Engineer: This site offers a row of greasy helical side chains beside a short, charged strand. How does a nanobody cover the first while satisfying the polar groups of the second?

The target is an HTH luxR-type domain-containing protein from a Bacteroidota bacterium: MEAKKVIIATESYIANQGFHLIFNKLRYCQVIDKAINFDGLVEILNQQETDIILISSSLFNVPGNLNKLIHQLGNTHPQLIAYLPNPDEVLENSNLFTEIIRHEDSKEKIIDTLNKIVKSLKGNHDENESSEISEREKDILKQVALGHTNNEIAERLFISAHTVITHRKKITKKLGIKSVSGLTVYAIINGLVEMEDIGEKV

The starting nanobody is: EVQLVESGGGLVQAGGSLRLFCAASGFTLSGYPVAWLRQAPGKRREWVALIITDGTTYYADSVKDRFTISRDNAKNTVSLQMNSLKPEDTAIYFCARISKDGKLLWGQGTQVTVSS

Predicted starting complex, target first:
């Protein structure tokens, strides 16, 4: 489906580029613009609608800016992500932000946080435990059949290794298949992989 | 040494039958899913039949109801009975073990040629 539009607004060019790279690896989202100051963010919002805004505390903690942002958004309701670059920073008005990314957050936590927001915007296809495997679970299953480890799958799909393990448990439950070889069989008979792409024993 | 060896290929007229055998040495076949695959000239390898460890079988649509895969644990073999053969069944046929890590161990293949 159509990619969710992301605007990144921090005062740091390097942080903006880092978040841009991270978002571009996520499924179903696209960075459409970046700002290095609050006025730049307002200019972008005057010209474009967005689904997600990542904004650093250095921009929204300036008195008046948060109220001005809310006014600028009007009737639109993008998901707001607070970026807190300073250690042990306390977020006031936390009810305005869908998620928080902190200075001390690990790679896996940041990835999980951003994927959670993108998933919530698509609607919860997986909100019910359907007996059919989801598109995300098919992606995992393909990678298993190609011989990738949990860590390799996590890197390739840009999710945490914990998320890979969680998805594999759901696949096992839905299919009743516990072994890697059994999942490979399933992928073969359902046309999820080409035989020539599966790894060979020597 | 761990290996698979196919046999039973040959030339057969259309409408005829042929039985292929896959023999394992160095390991016990019953512990693994086993597939028969084929590769026609100029085409990619495709699976045709598969038997899993509990005896459940699967077939590609193109061979369903004409081919039968079976396992003989006493002889440590898997076989493919091919009936009602057609010229498009002409290919090199391979057996493959699906290893516990999901990787395939192949045999060398056996040629099946179906004349019109």
């Amino acid at each position: 489906m159509e990619a969710k539009k992301v605007i990144i607004a921090t005062e740091s060019y390097i942080a903006n580029q880092g978040f841009h790279l991270i978002f571009n690896k996520l499924r179903y989202c696209q960075v459409i613009d970046k700002a290095i100051n609050f006025d730049g963010l307002v200019e972008i919002l005057n010209q474009q609608e967005t689904d997600i805004i990542l904004i650093s505390s250095s921009l929204f903690n300036v008195p008046g800016n948060l109220n001005k942002l809310i006014h600028q958004l009007g009737n639109t309701h993008p998901q707001l992500i607070a970026y807190l670059p300073n250690p042990d920073e306390v977020l006031e008005n936390s009810n305005l932000f869908t998620e928080i990314i902190r200075h001390e957050d690990s790679k896996e936590k940041i990835i999980d946080t951003l994927n959670k927001i993108v998933k919530s915007l698509k609607g919860n296809h997986d909100e019910n435990e359907s007996s059919e495997i989801s598109e995300r679970e098919k992606d995992i299953l393909k990678q298993v059949a190609l011989g990738h480890t949990n860590n390799e799958i996590a890197e390739r799909l840009f999710i945490s290794a914990h998320t890979v393990i969680t998805h594999r448990k759901k696949i096992t439950k839905k299919l009743g298949i516990k072994s890697v070889s059994g999942l490979t069989v399933y992928a073969i008979i359902n046309g999820l992989v080409e035989m020539e792409d599966i790894g060979e024993k020597v | 040494e761990v290996q698979l060896v196919e046999s039973g290929g040959g030339l057969v007229q259309a409408g005829g039958s042929l039985r292929l055998f896959c023999a394992a040495s160095g390991f016990t076949l019953s512990g693994y899913p086993v597939a028969w695959l084929r590769q026609a000239p100029g085409k990619r390898r495709e699976w045709v039949a598969l038997i899993i460890t509990d005896g459940t079988t699967y077939y590609a649509d193109s061979v369903k109801d004409r081919f039968t895969i079976s396992r003989d644990n006493a002889k440590n073999t898997v076989s493919l009975q091919m009936n009602s053969l057609k010229p498009e069944d002409t290919a090199i046929y391979f057996c493959a073990r699906i290893s516990k890590d999901g990787k395939l161990l192949w045999g060398q293949g056996t040629q099946v040629t179906v004349s019109s």

Analyst: Every structure and binding effect here is computed, not measured. Numbering is sequential along each chain, not by an antibody scheme, and residues numbered above 116 are the target's. Initially, CDR1, CDR2 and the framework cover Val185, Ile188, Ile189 and Met195, while CDR3 runs along Gly199 to Lys201.

Engineer: With that as the reference, what does Pro33Glu+Asp101Gln+Gly102Leu do?

Analyst: It brings a large predicted loss, with no reliable pose. In the reference, CDR1's Pro33 rests on Ser181 and Val185; in CDR3, Asp101 forms a salt bridge with Lys201, and Gly102 skims Ala145 and Thr184. Burying charge, losing the bridge or crowding the loop could each be responsible.

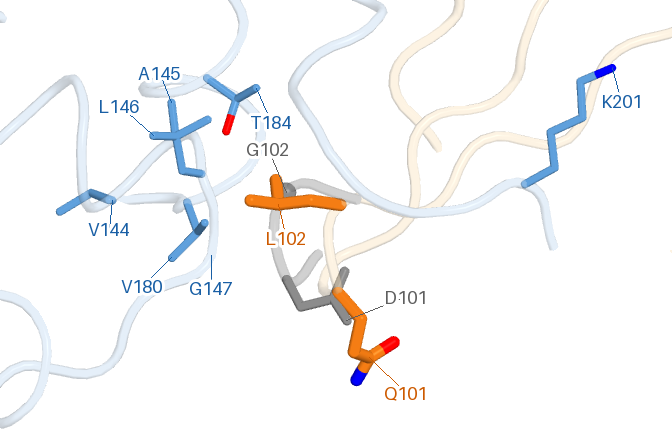
Gly102Leu and Asp101Gln near Ala145, Thr184 and Lys201, with old side chains gray, new ones orange and target residues blue. Only one of the repeated predictions is pictured each time, with dashes for its possible hydrogen bonds; the text follows the consensus of the predictions, so the two can differ.

Engineer: And Pro33Tyr alone?

Analyst: The predicted loss is large, and the mutant finds no dependable placement. Perhaps this version of the binder cannot fit a larger ring against Ser181 and Val185.

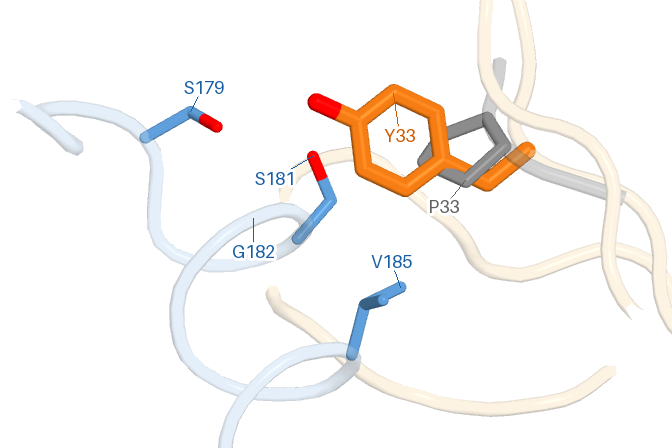
Pro33Tyr beside Ser181 and Val185.

Engineer: How does Asp101Val fare?

Analyst: It is a predicted loss. Valine gives up the salt bridge to Lys201 and only brushes Val144, Gly147 and Val180, apparently too little compensation.

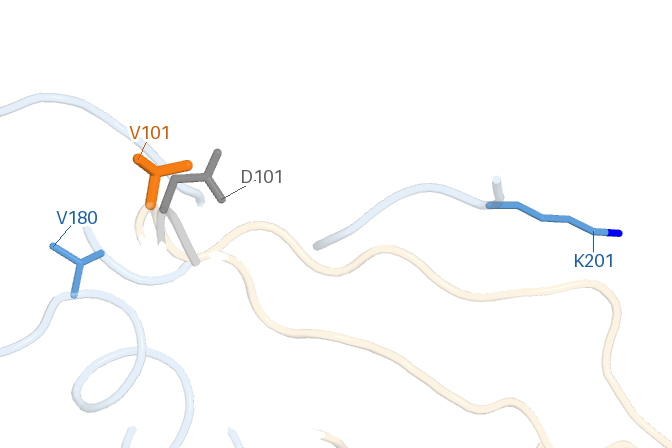
Asp101Val with Val180 and Lys201.

Engineer: What about Tyr58Lys in CDR2?

Analyst: A large loss is predicted. Tyr58 lies against Ile189, whereas the lysine mutant has no credible pose. A flexible, charged chain is probably poor cover for that hydrophobic spot.

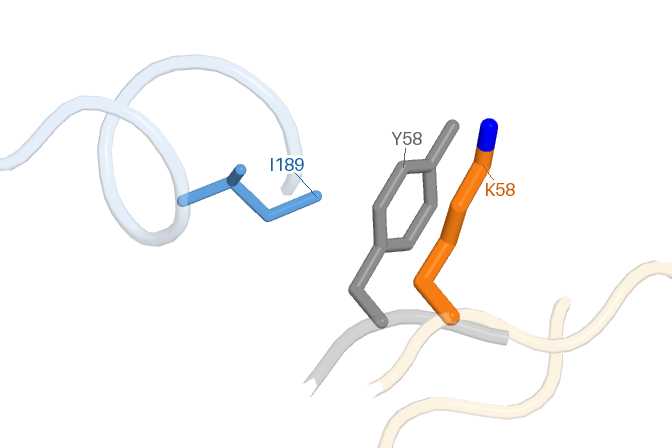
Tyr58Lys next to Ile189.

Engineer: Take Ser99Gly+Asp101Gly+Lys103Arg, all in CDR3.

Analyst: Together they give a predicted loss. All three positions lose contact with Lys201, though Arg103 stays on Gly199 and Glu200. Ala35, Ile98 and Leu104 pick up Met195, seemingly without making up the difference. No single substitution can be blamed.

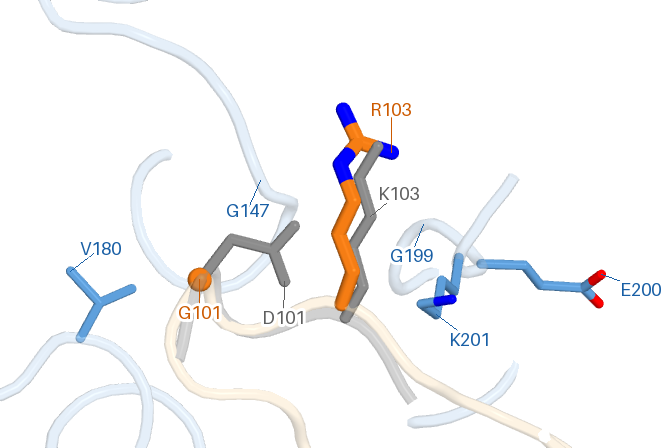
Lys103Arg and Asp101Gly with Val180, Gly199, Glu200 and Lys201.

Engineer: What happens with Pro33Met?

Analyst: This is a large predicted loss, with no trustworthy pose to inspect. Hydrophobicity alone evidently cannot replace proline against Ser181 and Val185.

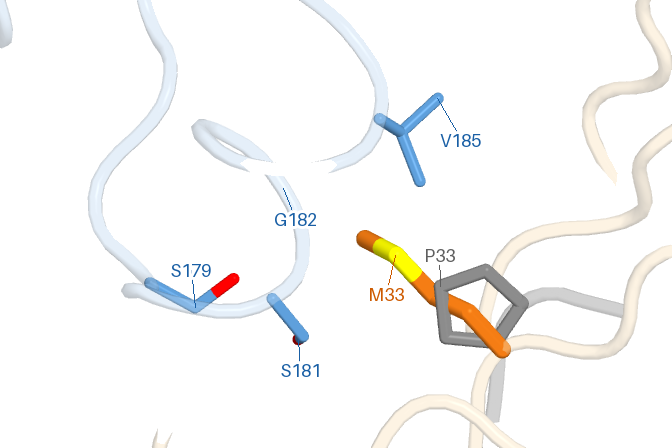
Pro33Met beside Ser181 and Val185.

Engineer: And Pro33Tyr+Ser99Arg+Lys103Arg?

Analyst: That yields a predicted gain and becomes the reference. Tyr33 sits on Ser181 and Val185, and Arg99 grazes Ser181 where serine touched Lys201. Position 103 leaves the strand, its arginine hydrogen-bonding to the backbone of Leu146 and Asp197. Leu104 gains a backbone bond to Ile198 and Trp106 reaches Met195, while Trp47 loses Met195 and Ile52 loses Val185. Since tyrosine alone was unfavorable, it probably depends on the rearranged CDR3, but the contributions are not separated.

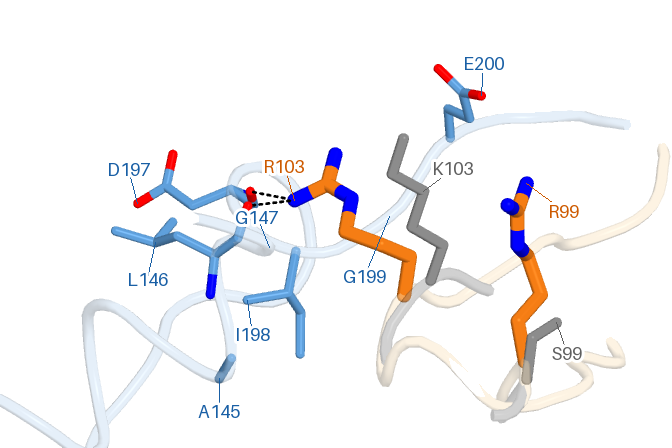
Lys103Arg and Ser99Arg with Leu146, Gly147, Asp197 and Ile198.

Engineer: What does Asp101Val do in this background?

Analyst: Here the predicted loss is large, and no convincing pose emerges. Asp101 now merely grazes Val180, so contacts do not explain it. Aspartate may help the loop hold its shape.

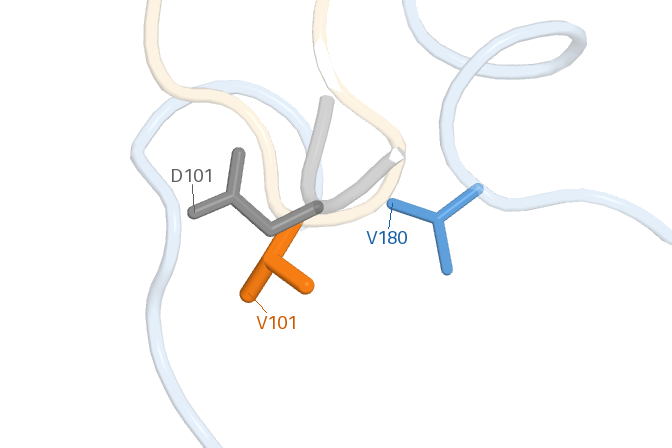
Asp101Val near Val180, with the mutant laid onto the reference pose.

Engineer: How about Leu104His in CDR3?

Analyst: Expect a large loss, again without a reliable pose. Leu104 nestles against Ile188 and Ile198 while its backbone pairs with Ile198 and Glu200. A polar ring probably suits that greasy niche poorly and may unsettle the pairing.

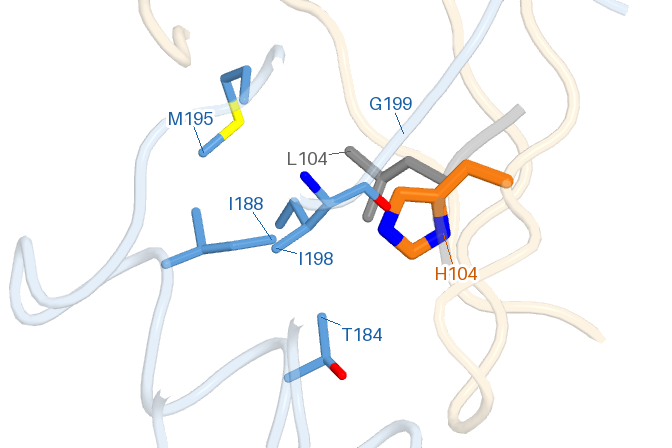
Leu104His near Ile188 and Ile198, with the mutant laid onto the reference pose.

Engineer: And Leu50Ile in CDR2?

Analyst: A predicted gain, so it joins the reference. Both side chains lean on Val185. Branching nearer the backbone may improve the fit, though the contacts show no difference.

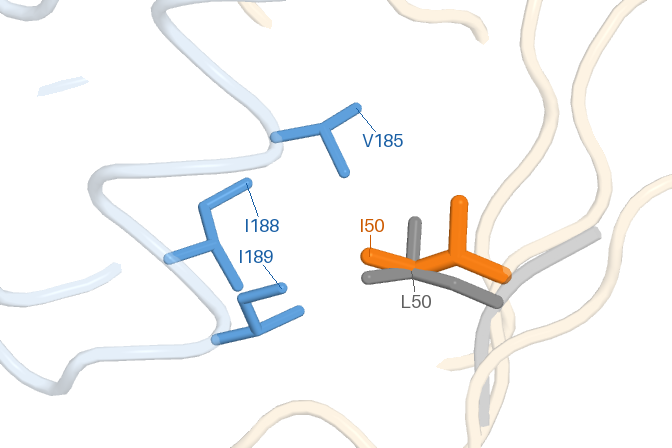
Leu50Ile with Val185, Ile188 and Ile189.

Engineer: What comes of Arg103Gly?

Analyst: The prediction is a gain, and glycine is carried forward. Arginine's bonds to Leu146 and Asp197 give way to a backbone-to-backbone hydrogen bond with Ala145. Gly102 loses its bond to Thr184, and Leu104 leaves Ile188. Glycine plausibly lets the loop settle against the helix without having to immobilize a long side chain.

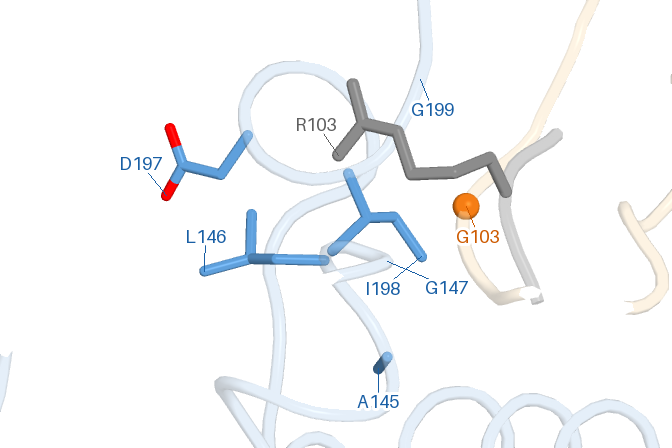
Arg103Gly with Ala145, Leu146 and Asp197.

Engineer: Consider Asp101Ser+Gly103Asn+Leu105Ile, within CDR3.

Analyst: The combination is a predicted loss. Ser101 makes the same faint contacts as aspartate, and Asn103 keeps the Ala145 bond while adding Leu146. Ile105 retains Val202 but loses Glu200. Elsewhere, Arg99 gains a salt bridge to Glu200 and Arg44 touches Glu196, but the Arg45–Glu196 bridge, the Leu104–Ile198 backbone bond and the Trp106–Met195 contact disappear. That suggests a looser grip on this stretch, with no one substitution implicated.

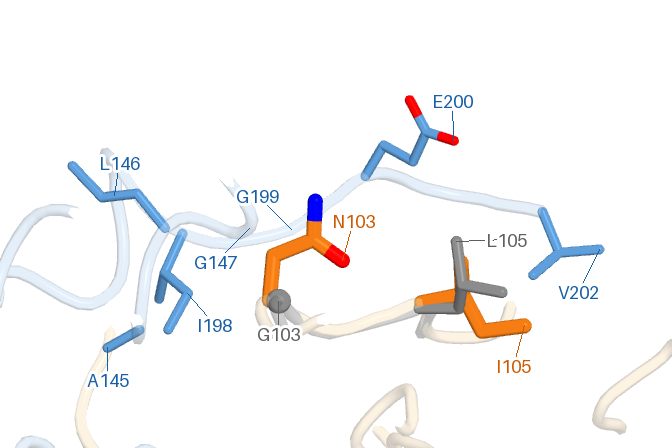
Gly103Asn and Leu105Ile near Ala145, Leu146, Glu200 and Val202, with the old binder laid onto the new pose.

Engineer: Does Gly31Asp in CDR1 change anything?

Analyst: Predicted binding is essentially unchanged, and the reference keeps glycine. Neither residue touches the target consistently, so the added charge has no evident partner.

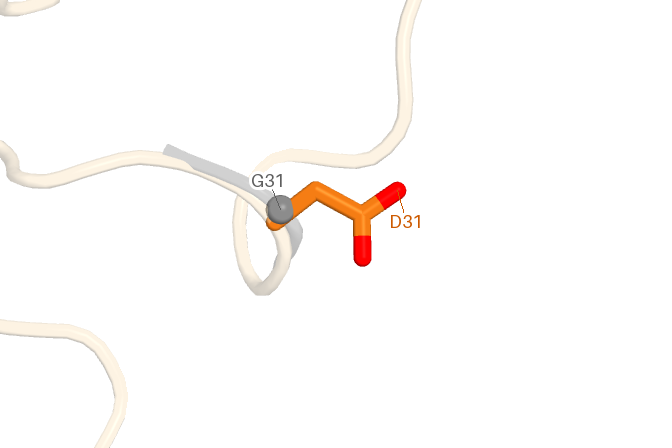
Gly31Asp, with no target residue close enough to draw.

Engineer: And Gly103Trp?

Analyst: It comes out as a large predicted loss. Tryptophan lies against Gly147 and Gly199 to Lys201, but the Ala145 backbone bond goes, as does Trp106's contact with Met195. The bulky ring seems to displace the loop despite touching more residues.

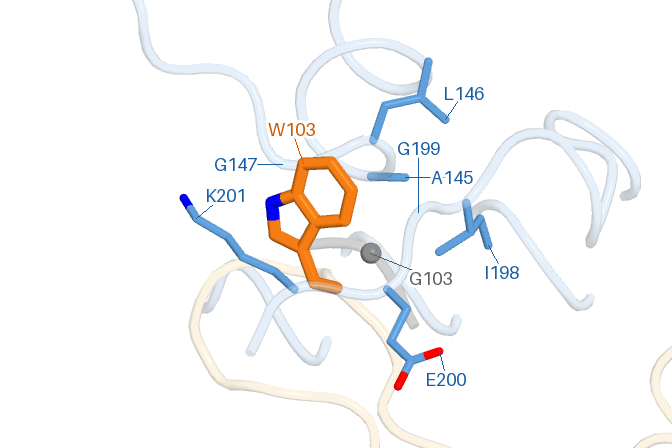
Gly103Trp with Ala145, Gly147 and Gly199 to Lys201.

Engineer: What about Tyr58Phe?

Analyst: The prediction is about level, so tyrosine stays. Either ring covers Val185 and Ile189. Taken with the lysine mutant, this suggests that the ring matters and its hydroxyl is dispensable.

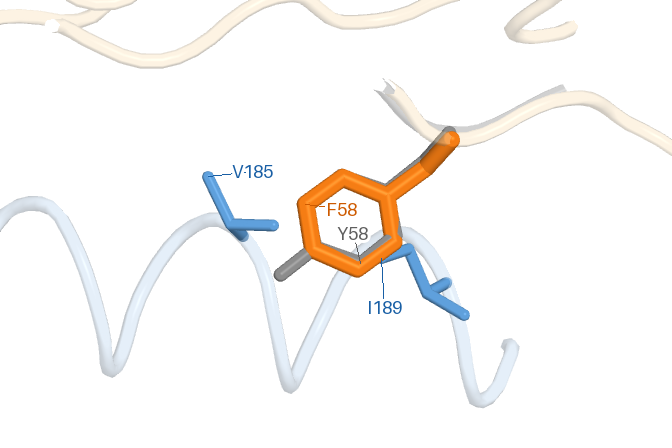
Tyr58Phe against Val185 and Ile189.

Engineer: And the reversion Tyr33Pro?

Analyst: Reverting gives a predicted loss. Proline still meets Ser181 and Val185, and Ile52 and Ile98 gain contact with Val185. However, the Arg45–Glu196 bridge, Arg99's backbone bond to Ser181 and the Trp106–Met195 contact are lost. Tyrosine helps in this background, perhaps by setting how the whole binder sits.

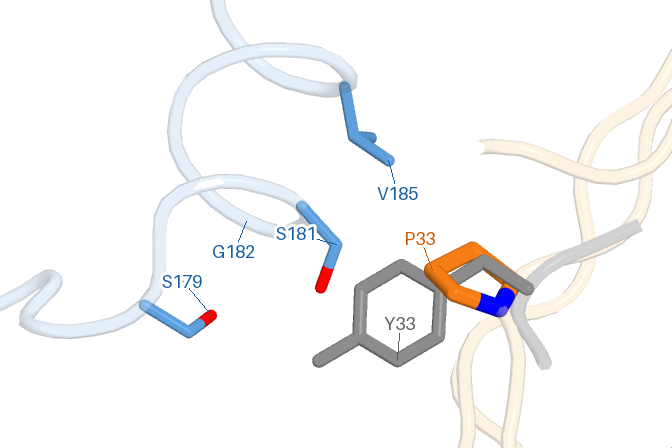
Tyr33Pro beside Ser181 and Val185.

Engineer: Which design is best overall?

Analyst: The one carrying Pro33Tyr+Leu50Ile+Ser99Arg+Lys103Gly, a large predicted gain over the start, with a confidently modelled interface.

Its sequence is: EVQLVESGGGLVQAGGSLRLFCAASGFTLSGYYVAWLRQAPGKRREWVAIIITDGTTYYADSVKDRFTISRDNAKNTVSLQMNSLKPEDTAIYFCARIRKDGGLLWGQGTQVTVSS

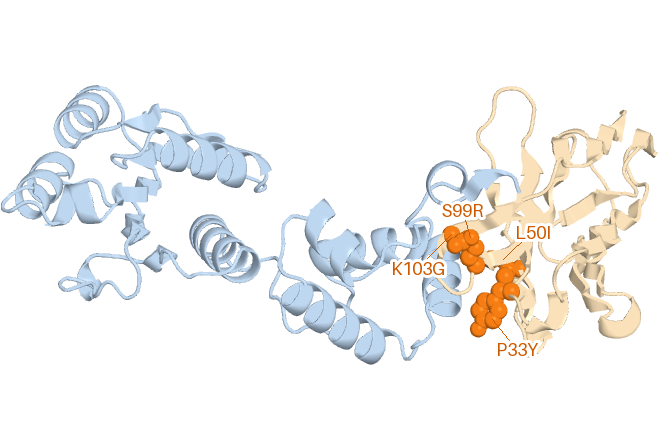
The final complex, with the target pale blue, the binder pale orange and side chains that differ from the start as orange spheres.

Engineer: What does this target want from a binder?

Analyst: The predictions favor hydrophobic cover for Val185, Ile188 and Ile189, supplied by Trp47, Ile50 and an aromatic ring at 58. Tyr33 suits Ser181 and Val185, but only alongside the altered CDR3, where Ile98 and Arg99 also meet Ser181. The target's strand region favors backbone pairing: Leu104 with Ile198 and Glu200, and Trp106 with Glu200 and Val202, with Leu105 packed alongside. Leu37, Arg45 and Trp106 surround Met195, and Arg45 pairs with Glu196. Glycine is preferred at 103, bonding to Ala145 through its backbone.

The predictions argue against lysine at 58, histidine at 104, tryptophan at 103, and valine in place of Asp101, even when that aspartate scarcely touches the target. Judge position 33 together with CDR3, because the same tyrosine is a predicted loss in one setting and a predicted gain in another.